User: An arginine on a strand of bacterial 7,8-dihydroneopterin aldolase sits where both chains of this antibody Fv meet the target.
Target: MHDKIHIKDLLLRTIIGINEEERRNRQDVLINIVLFADTRAAGASDAIEDAVNYRTITKRIIQLVENSSFFLVERLAAEIAAICLDDPRVTAADVRVEKPGALRFARSVGVEIHREREAL
Starting Fv: VH: QVQLQQSGAELVRPGTSVKVSCKASGYGSTLLVAEWIKQRPGQGLEWIGVIILVYDKINYNEKFRVKATLTADKSSSTAYMQLSSLTSDDSAVYFCARHQFDYWGQGTLVTVSA VL: DIVMTQAAPSVPVTPGESVSISCRSSKSVTDGDDLTFLFWFLQRPGQSPQVLIYRGSLRESGVPDRFSGSGSGTAFTLRISRVEAEDVGVYYCMQDAEYPYTFGSGTRLEIK

Co-folded model of the target and the binder:
Amino acid sequence: MHDKIHIKDLLLRTIIGINEEERRNRQDVLINIVLFADTRAAGASDAIEDAVNYRTITKRIIQLVENSSFFLVERLAAEIAAICLDDPRVTAADVRVEKPGALRFARSVGVEIHREREAL
Amino acid sequence: QVQLQQSGAELVRPGTSVKVSCKASGYGSTLLVAEWIKQRPGQGLEWIGVIILVYDKINYNEKFRVKATLTADKSSSTAYMQLSSLTSDDSAVYFCARHQFDYWGQGTLVTVSA
Amino acid sequence: DIVMTQAAPSVPVTPGESVSISCRSSKSVTDGDDLTFLFWFLQRPGQSPQVLIYRGSLRESGVPDRFSGSGSGTAFTLRISRVEAEDVGVYYCMQDAEYPYTFGSGTRLEIK
């Protein structure tokens, strides 16, 4: 059972990339996340403690991204996915990280990854 | 390395309108968000509003909702602010800034005089 | 609207010394324990403002490490160590926790 929780178009700035200009100057990153979880308990109880705390997840992502200086968008995406999976109700996450305007003739360049919680 | 180039100073009459432009240029200069700020002579800063091109959303300071109209042209990386029904209280320097205020335009002086 | 208060309209400093500039908000601009929605700007004479600090404590690219921001909730401090002549100007705090974004009235740094 995989209900979806969307965090759409989170626009942040960070040091990301290997080029000298990119190492010196923050650039925009556009982040899109799908959290896969079972939301039935929260839907039945209307109690916040039964819900995935996407507000806390988002704050941790902002802190990670804004305090990071990764070289690769793949690494940044993996770290974001790890934050998503720290919530025990989240069973999988799709994370898309884009650098708008990083290529002259493209709207953006980026990576999209899928990560699942390992079965115990 | 990003530059925000604003249109030149305007001397205008009360009751008219003026349109200020703000063009982003330079490497990595895609304009995704444009903020607008007012500074009266010798005074502090006042936020007018933001146009968020990535979300197609505009948020105004309520003080300026009737006064200011924010638009943008994504293809030219240019944001615009139109001020309407000008009075002497609108005489100020107007700045644009991009996402998280990392780069500011040079400012556009608007002088409203009879 | 959140009111941002910079109580000192000016602060004199001797070159080479350190100075602190204070800013207070009328309600918390810190979400939870750790995410702060506060900027510090410097406007040098005849120039546009430039960001020094975002998120209350993070330095923007190219800002010397002698500038530091601290504080949380409703009370914030910009510290400038080893003040140089080019640091002269007006320092503004600003919150972006909620619309409308609001600035403090500014604190002028003066060399004595």
């Amino acid at each position: 059972m995989h209900d979806k929780i969307h965090i759409k178009d989170l626009l942040l700035r960070t040091i990301i990339g290997i080029n000298e200009e990119e190492r010196r100057n923050r650039q925009d990153v556009l982040i899109n996340i799908v959290l896969f979880a079972d939301t039935r308990a929260a839907g039945a109880s209307d109690a916040i403690e039964d819900a995935v705390n996407y507000r806390t997840i988002t704050k941790r992502i902002i802190q990670l991204v804004e305090n990071s200086s990764f070289f690769l968008v793949e690494r940044l995406a993996a770290e974001i996915a790890a934050i998503c999976l720290d919530d025990p109700r989240v069973t999988a996450a799709d994370v898309r990280v884009e650098k708008p305007g990083a290529l002259r003739f493209a709207r953006s360049v980026g990576v999209e990854i899928h990560r699942e919680r390992e079965a115990l | 390395q990003v530059q925000l180039q604003q249109s030149g100073a305007e001397l205008v009459r009360p009751g008219t309108s003026v349109k200020v432009s703000c063009k982003a240029s330079g490497y990595g200069s895609t304009l995704l968000v444009a903020e607008w700020i007012k500074q009266r002579p010798g005074q502090g800063l006042e936020w007018i509003g933001v146009i968020i091109l990535v979300y197609d959303k505009i948020n105004y300071n309520e003080k300026f909702r009737v006064k200011a109209t924010l638009t943008a042209d994504k293809s030219s990386s240019t944001a615009y602010m139109q001020l309407s029904s000008l009075t002497s209280d609108d005489s100020a320097v107007y700045f644009c800034a991009r996402h998280q205020f990392d780069y500011w335009g040079q400012g556009t002086l608007v002088t409203v005089s009879a | 609207d959140i009111v941002m208060t910079q109580a000192a309209p000016s602060v004199p400093v001797t070159p080479g010394e350190s100075v602190s500039i204070s800013c207070r908000s009328s309600k918390s601009v810190t979400d939870g324990d750790d995410l702060t929605f506060l900027f510090w700007f410097l406007q040098r004479p005849g120039q546009s403002p430039q960001v020094l600090i975002y998120r209350g404590s993070l330095r923007e690219s190219g800002v010397p490490d002698r500038f530091s921001g601290s504080g949380s909730g409703t009370a914030f401090t910009l510290r400038i160590s080893r003040v140089e002549a080019e640091d002269v100007g007006v320092y503004y705090c600003m919150q972006d926790a909620e619309y409308p974004y609001t600035f403090g009235s500014g604190t002028r740094l003066e060399i004595k």
How should I read the mutations?

Reply: Structures and outcomes alike are computed, and none is confirmed by experiment. H: and L: mark the antibody's heavy and light chains, each numbered sequentially. Unprefixed residues, like that arginine, R13, are the target's.

User: The first design is H:H99→F/L:D34→F. In CDR-H3, H:H99 rests on L11 and L12 and hydrogen-bonds to D28. In CDR-L1, L:D34 hydrogen-bonds to Q63. What happens?

Reply: Predicted binding is about the same, so the start remains the baseline. The new rings reach R13 and K59/R60, respectively, perhaps offsetting the lost side-chain hydrogen bonds.

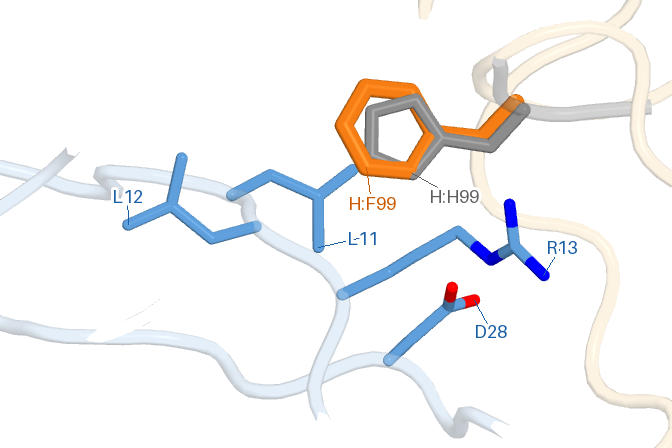
H:H99→F beside L11, L12, R13 and D28, with the old side chain gray, the new orange and target residues blue. Throughout, dashed lines are the polar contacts of just the one model drawn; the description keeps to bonds found in a majority of the models.

User: What about H:Q100→H/L:L35→V/L:S61→E? H:Q100 touches R13 and bonds to E66, L:L35 lies against K59 and I62, and L:S61 bonds to the R24 and R26 backbone.

Reply: That is a large predicted loss. The complex cannot be placed reliably, so contacts offer no explanation.

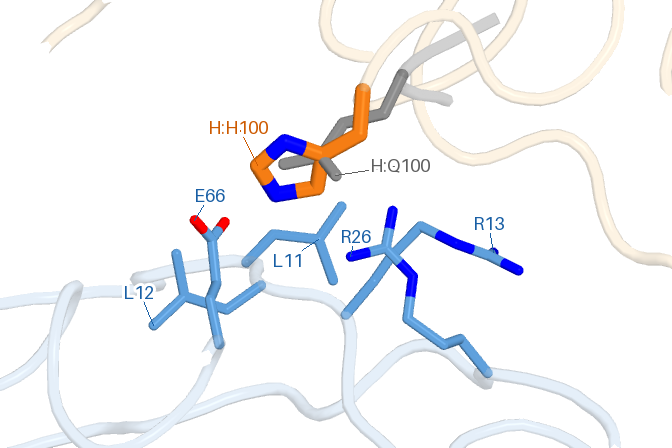
H:Q100→H near R13, R26 and E66.

User: And L:S61→E alone, replacing that backbone-binding serine in CDR-L2?

Reply: Predicted binding is weaker. Glutamate only grazes I15, R24 and R26, and is probably too long to keep the backbone bonds.

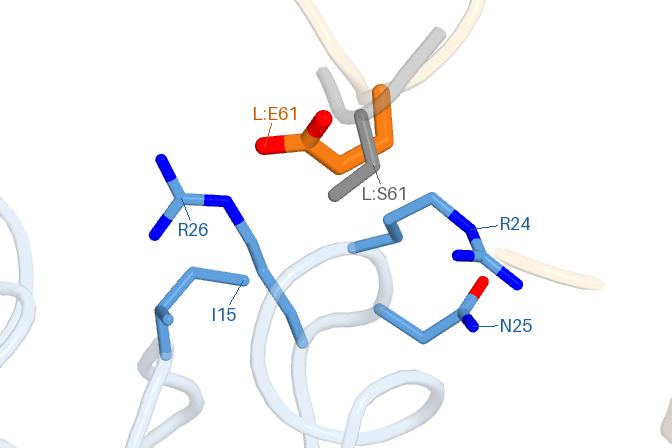
L:S61→E beside I15, R24 and R26.

User: Next is H:G28→L/H:V54→L/H:H99→F. H:G28 in CDR-H1 has no lasting contact, H:V54 in CDR-H2 touches L30, and H:H99 meets L11, L12 and D28.

Reply: This scores above the start and becomes the baseline. H:L28 reaches P100, H:L54 meets D9, and H:F99 covers L11 to R13, while H:R98 forms a salt bridge with D28. More nonpolar packing may help, though no mutation can be credited individually.

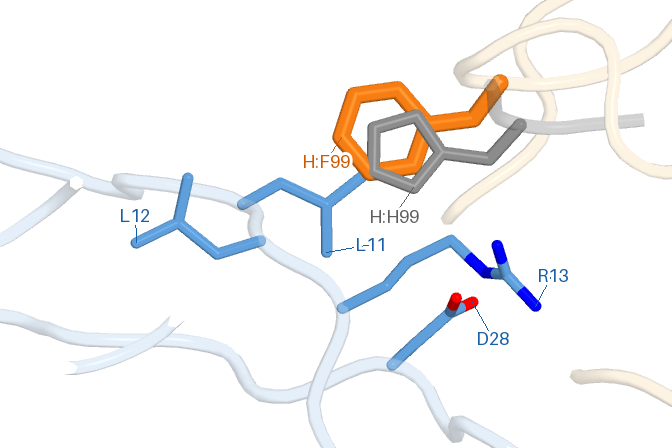
H:H99→F among L11, L12, R13 and D28.

User: How does H:T30→Y/L:D34→F fare? H:T30 has no consistent partner, and L:D34 has a backbone hydrogen bond with Q63.

Reply: It brings a predicted gain, and both mutations carry forward. H:Y30 lies against R107, and L:F34 keeps the Q63 bond. Aromatic rings pair well with arginine, which may outweigh the hydrogen bonds H:Q100 loses.

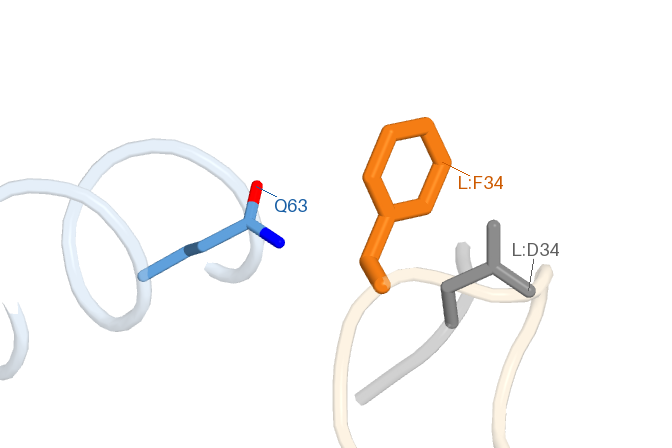
L:D34→F beside Q63.

User: L:Y54→Q changes a framework tyrosine that leans on R26 and hydrogen-bonds to it. What follows?

Reply: Predicted binding is stronger, making this the baseline. Glutamine bonds to R13 instead, H:F99 regains L12 and R13, and H:Q100 recovers its E66 bond. The slimmer side chain may let CDR-H3 settle around R13.

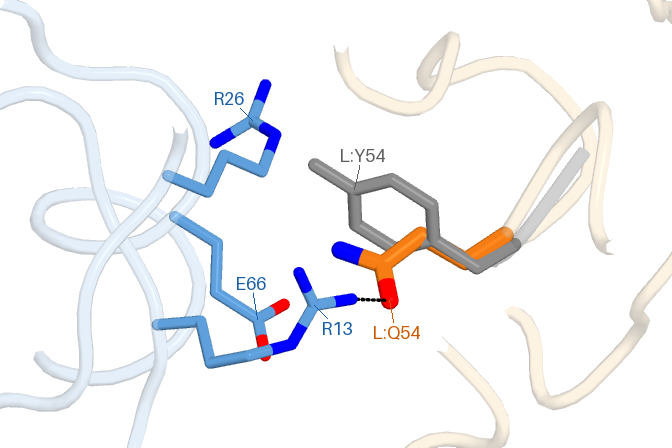
L:Y54→Q among R13, R26 and E66.

User: Now H:D102→Q/L:L35→I. H:D102 forms a salt bridge with R13, and L:L35 nestles against K59, I62 and Q63.

Reply: It scores far below the baseline, with no trustworthy structure. Removing a charge partner of R13 could be responsible, as could branching the side chain closer to the backbone at L:35.

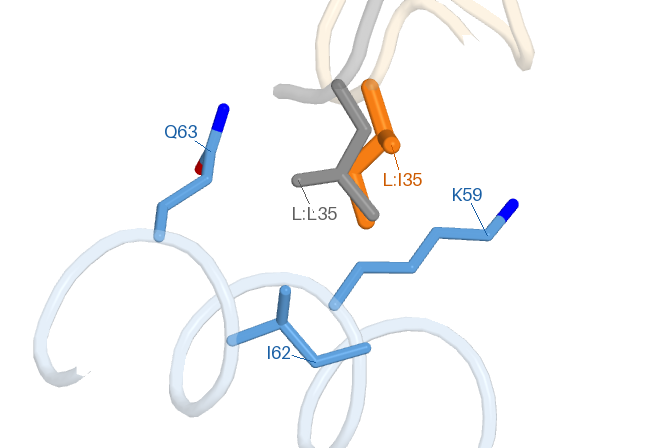
L:L35→I near K59, I62 and Q63.

User: What of the reversions H:Y30→T/H:L54→V/L:F34→D? H:Y30 touches R107, H:L54 touches D9, and L:F34 now spans T56, K59 and R60 besides bonding to Q63.

Reply: Together they are predicted to weaken binding. Threonine moves to P100, valine returns to L30, and aspartate just brushes Q63. H:L28 also leaves P100 and R107, so lost packing at both ends of the site is a likely cause.

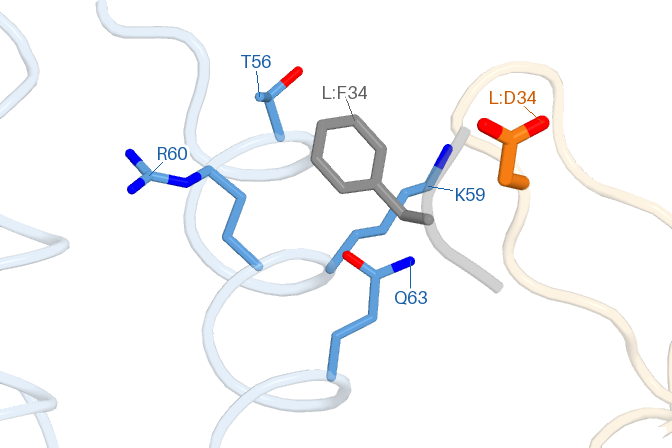
L:F34→D beside T56, K59, R60 and Q63.

User: And H:Q100→D/L:F34→D? The glutamine hydrogen-bonds to R13 and E66, and the phenylalanine covers T56, K59 and R60.

Reply: The result is a predicted loss. H:D100 makes a salt bridge with R13 but sits near the equally negative E66, while L:D34 hardly reaches Q63. Both repulsion and lost packing could contribute.

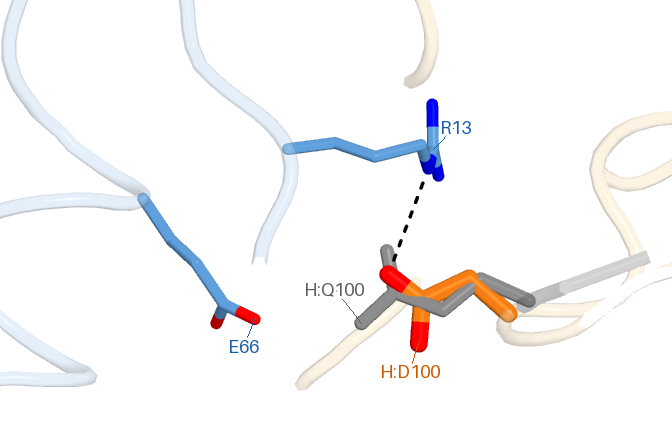
H:Q100→D with R13 and E66.

User: What if H:Q100→L alone replaces that link between R13 and E66?

Reply: Predicted binding weakens. Leucine touches R13 but cannot hydrogen-bond. An amide both accepts and donates such bonds, which probably suits a spot between opposite charges.

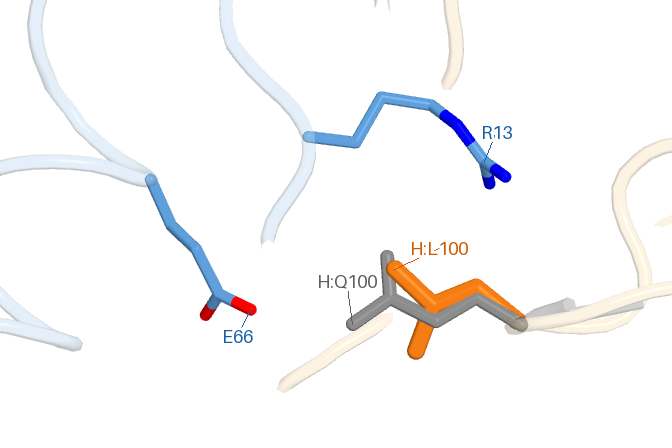
H:Q100→L with R13 and E66.

User: Consider H:L54→Y/L:E60→Q, where H:L54 rests on D9 and L:E60 in CDR-L2 forms a salt bridge with R13.

Reply: Predicted binding is much weaker. Tyrosine bonds to D9 and reaches L30, but L:Q60 finds no stable partner, and the H:Q100 bond and H:D102 packing with R13 disappear. Disruption around the arginine seems likeliest, though the tyrosine may share the blame.

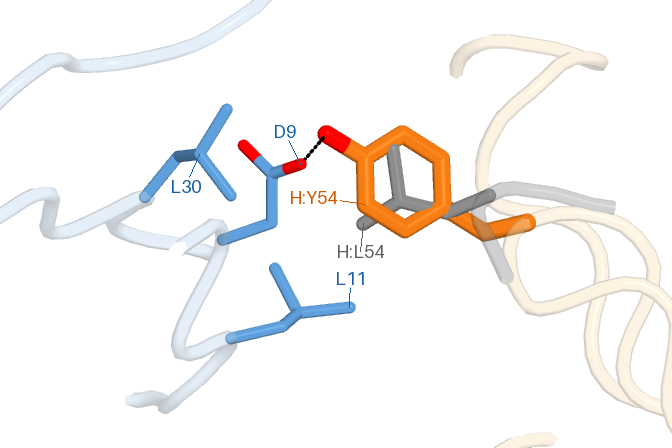
H:L54→Y beside D9, L11 and L30.

User: How about H:Y30→Q/H:Y55→F/L:S61→G? H:Y30 lies on R107, while H:Y55 and L:S61 bond to the backbones of D9 and R26, respectively.

Reply: This scores below the baseline. H:Q30 shifts to G101, H:F55 touches D9 and L30 without the bond, and L:G61 only skims R24. Losing those backbone anchors, along with CDR-H1 packing on P100 and R107, plausibly explains it.

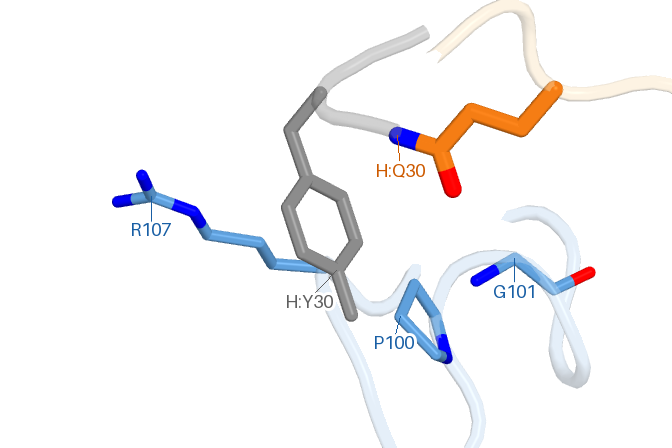
H:Y30→Q near P100, G101 and R107, with the old binder overlaid on the new pose.

User: And L:S61→D, at the serine bonded to the R26 backbone?

Reply: Predicted binding is essentially unchanged, and serine stays. Aspartate keeps the bond, touches N25 and adds a salt bridge with R26. Given the glutamate result, reaching the backbone seems to matter more than charge.

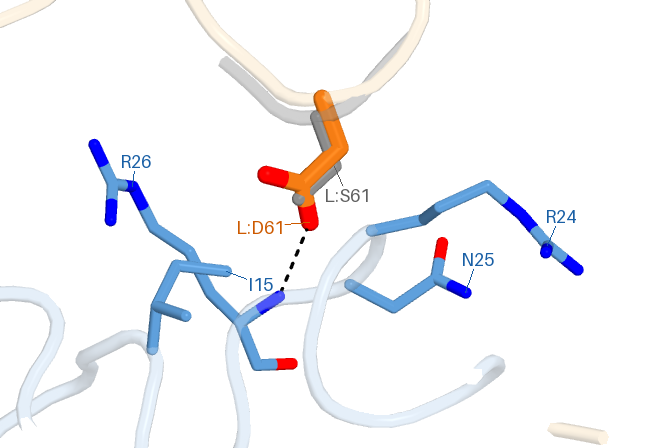
L:S61→D beside R24, N25 and R26.

User: What does H:Y30→R/L:F34→D do? Those rings lie on R107 and on T56, K59 and R60, respectively.

Reply: It is predicted to weaken binding. H:R30 bonds to the P100 and R107 backbone but brings its positive charge close to R107. L:D34 gains a salt bridge with K59, yet these polar contacts apparently cannot replace the rings.

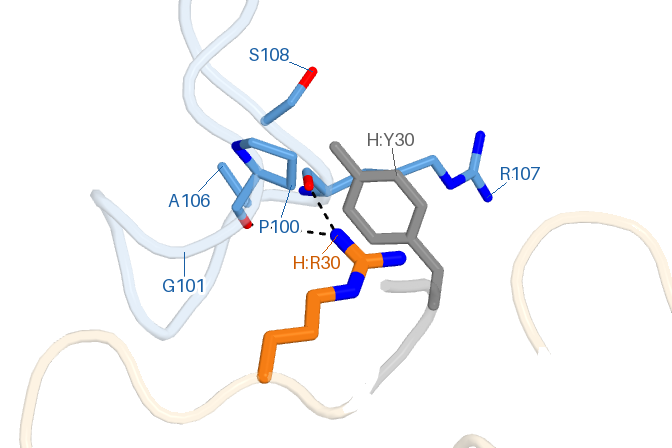
H:Y30→R near P100, G101 and R107, with the old binder overlaid on the new pose.

User: Take H:L31→T/H:F99→L. H:L31 contacts L11 and P100, and H:F99 covers L11, L12 and R13.

Reply: A predicted loss follows. Threonine keeps the same partners, but H:L99 misses L12, and H:L28 comes off P100. Smaller side chains probably cover this nonpolar patch less fully.

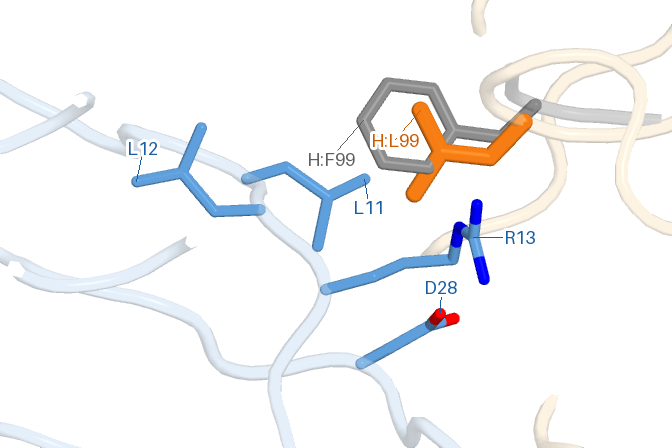
H:F99→L among L11, L12, R13 and D28.

User: And H:Y55→P/L:F34→Y? H:Y55 rests on D9 and bonds to its backbone, while L:F34 meets T56, K59, R60 and Q63.

Reply: Predicted binding is weaker. L:Y34 keeps the phenylalanine's contacts, whereas H:P55 no longer engages the target, making proline the likelier cause.

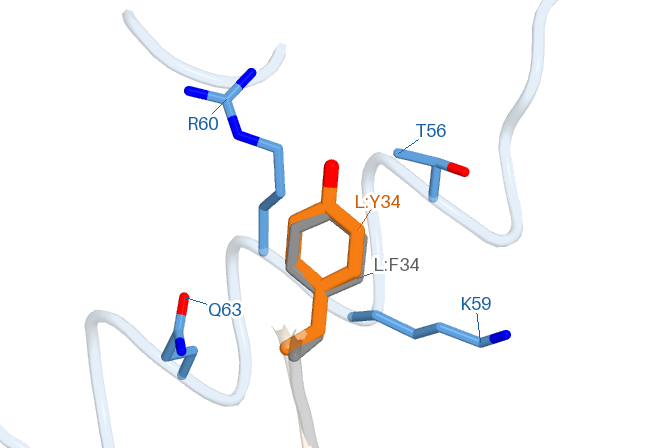
L:F34→Y beside T56, K59, R60 and Q63.

User: Which design comes out best?

Reply: The one combining H:G28→L/H:T30→Y/H:V54→L/H:H99→F/L:D34→F/L:Y54→Q. Its interface is modelled confidently, and its predicted binding is far stronger than the start's.
Final Fv: VH: QVQLQQSGAELVRPGTSVKVSCKASGYLSYLLVAEWIKQRPGQGLEWIGVIILLYDKINYNEKFRVKATLTADKSSSTAYMQLSSLTSDDSAVYFCARFQFDYWGQGTLVTVSA VL: DIVMTQAAPSVPVTPGESVSISCRSSKSVTDGDFLTFLFWFLQRPGQSPQVLIQRGSLRESGVPDRFSGSGSGTAFTLRISRVEAEDVGVYYCMQDAEYPYTFGSGTRLEIK

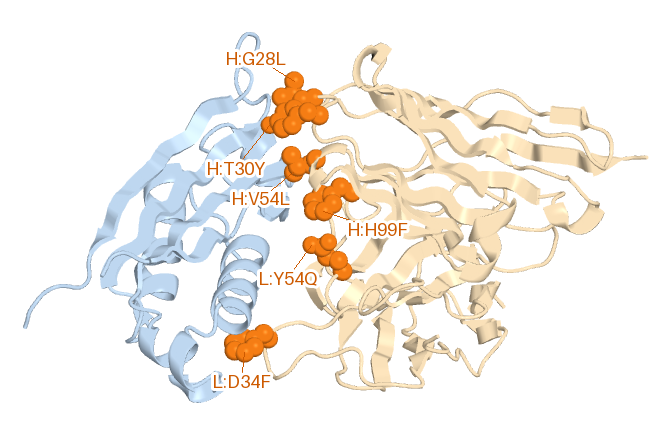
The final complex, with the target pale blue, the binder pale orange and mutated side chains as orange spheres.

User: So what does this target want from a binder?

Reply: The predictions favor surrounding R13 with acids at H:102 and L:60 and amides at H:100 and L:54, with H:Q100 also reaching E66. Around that center they favor bulk: phenylalanine at H:99 on L11 and L12, leucines at H:28 and H:31 on P100, tyrosine at H:30 on R107, and an aromatic ring with leucine at L:34 and L:35 along the K59 helix. At the edges, they favor H:L54 and H:Y55 on D9, and serine or aspartate at L:61 for the R26 backbone.

They disfavor leucine at H:100 and glutamate at L:61. Neutralizing the acids around R13, placing like charges beside E66 or R107, and shrinking the packing residues also look unfavorable, though that evidence comes only from combined mutations.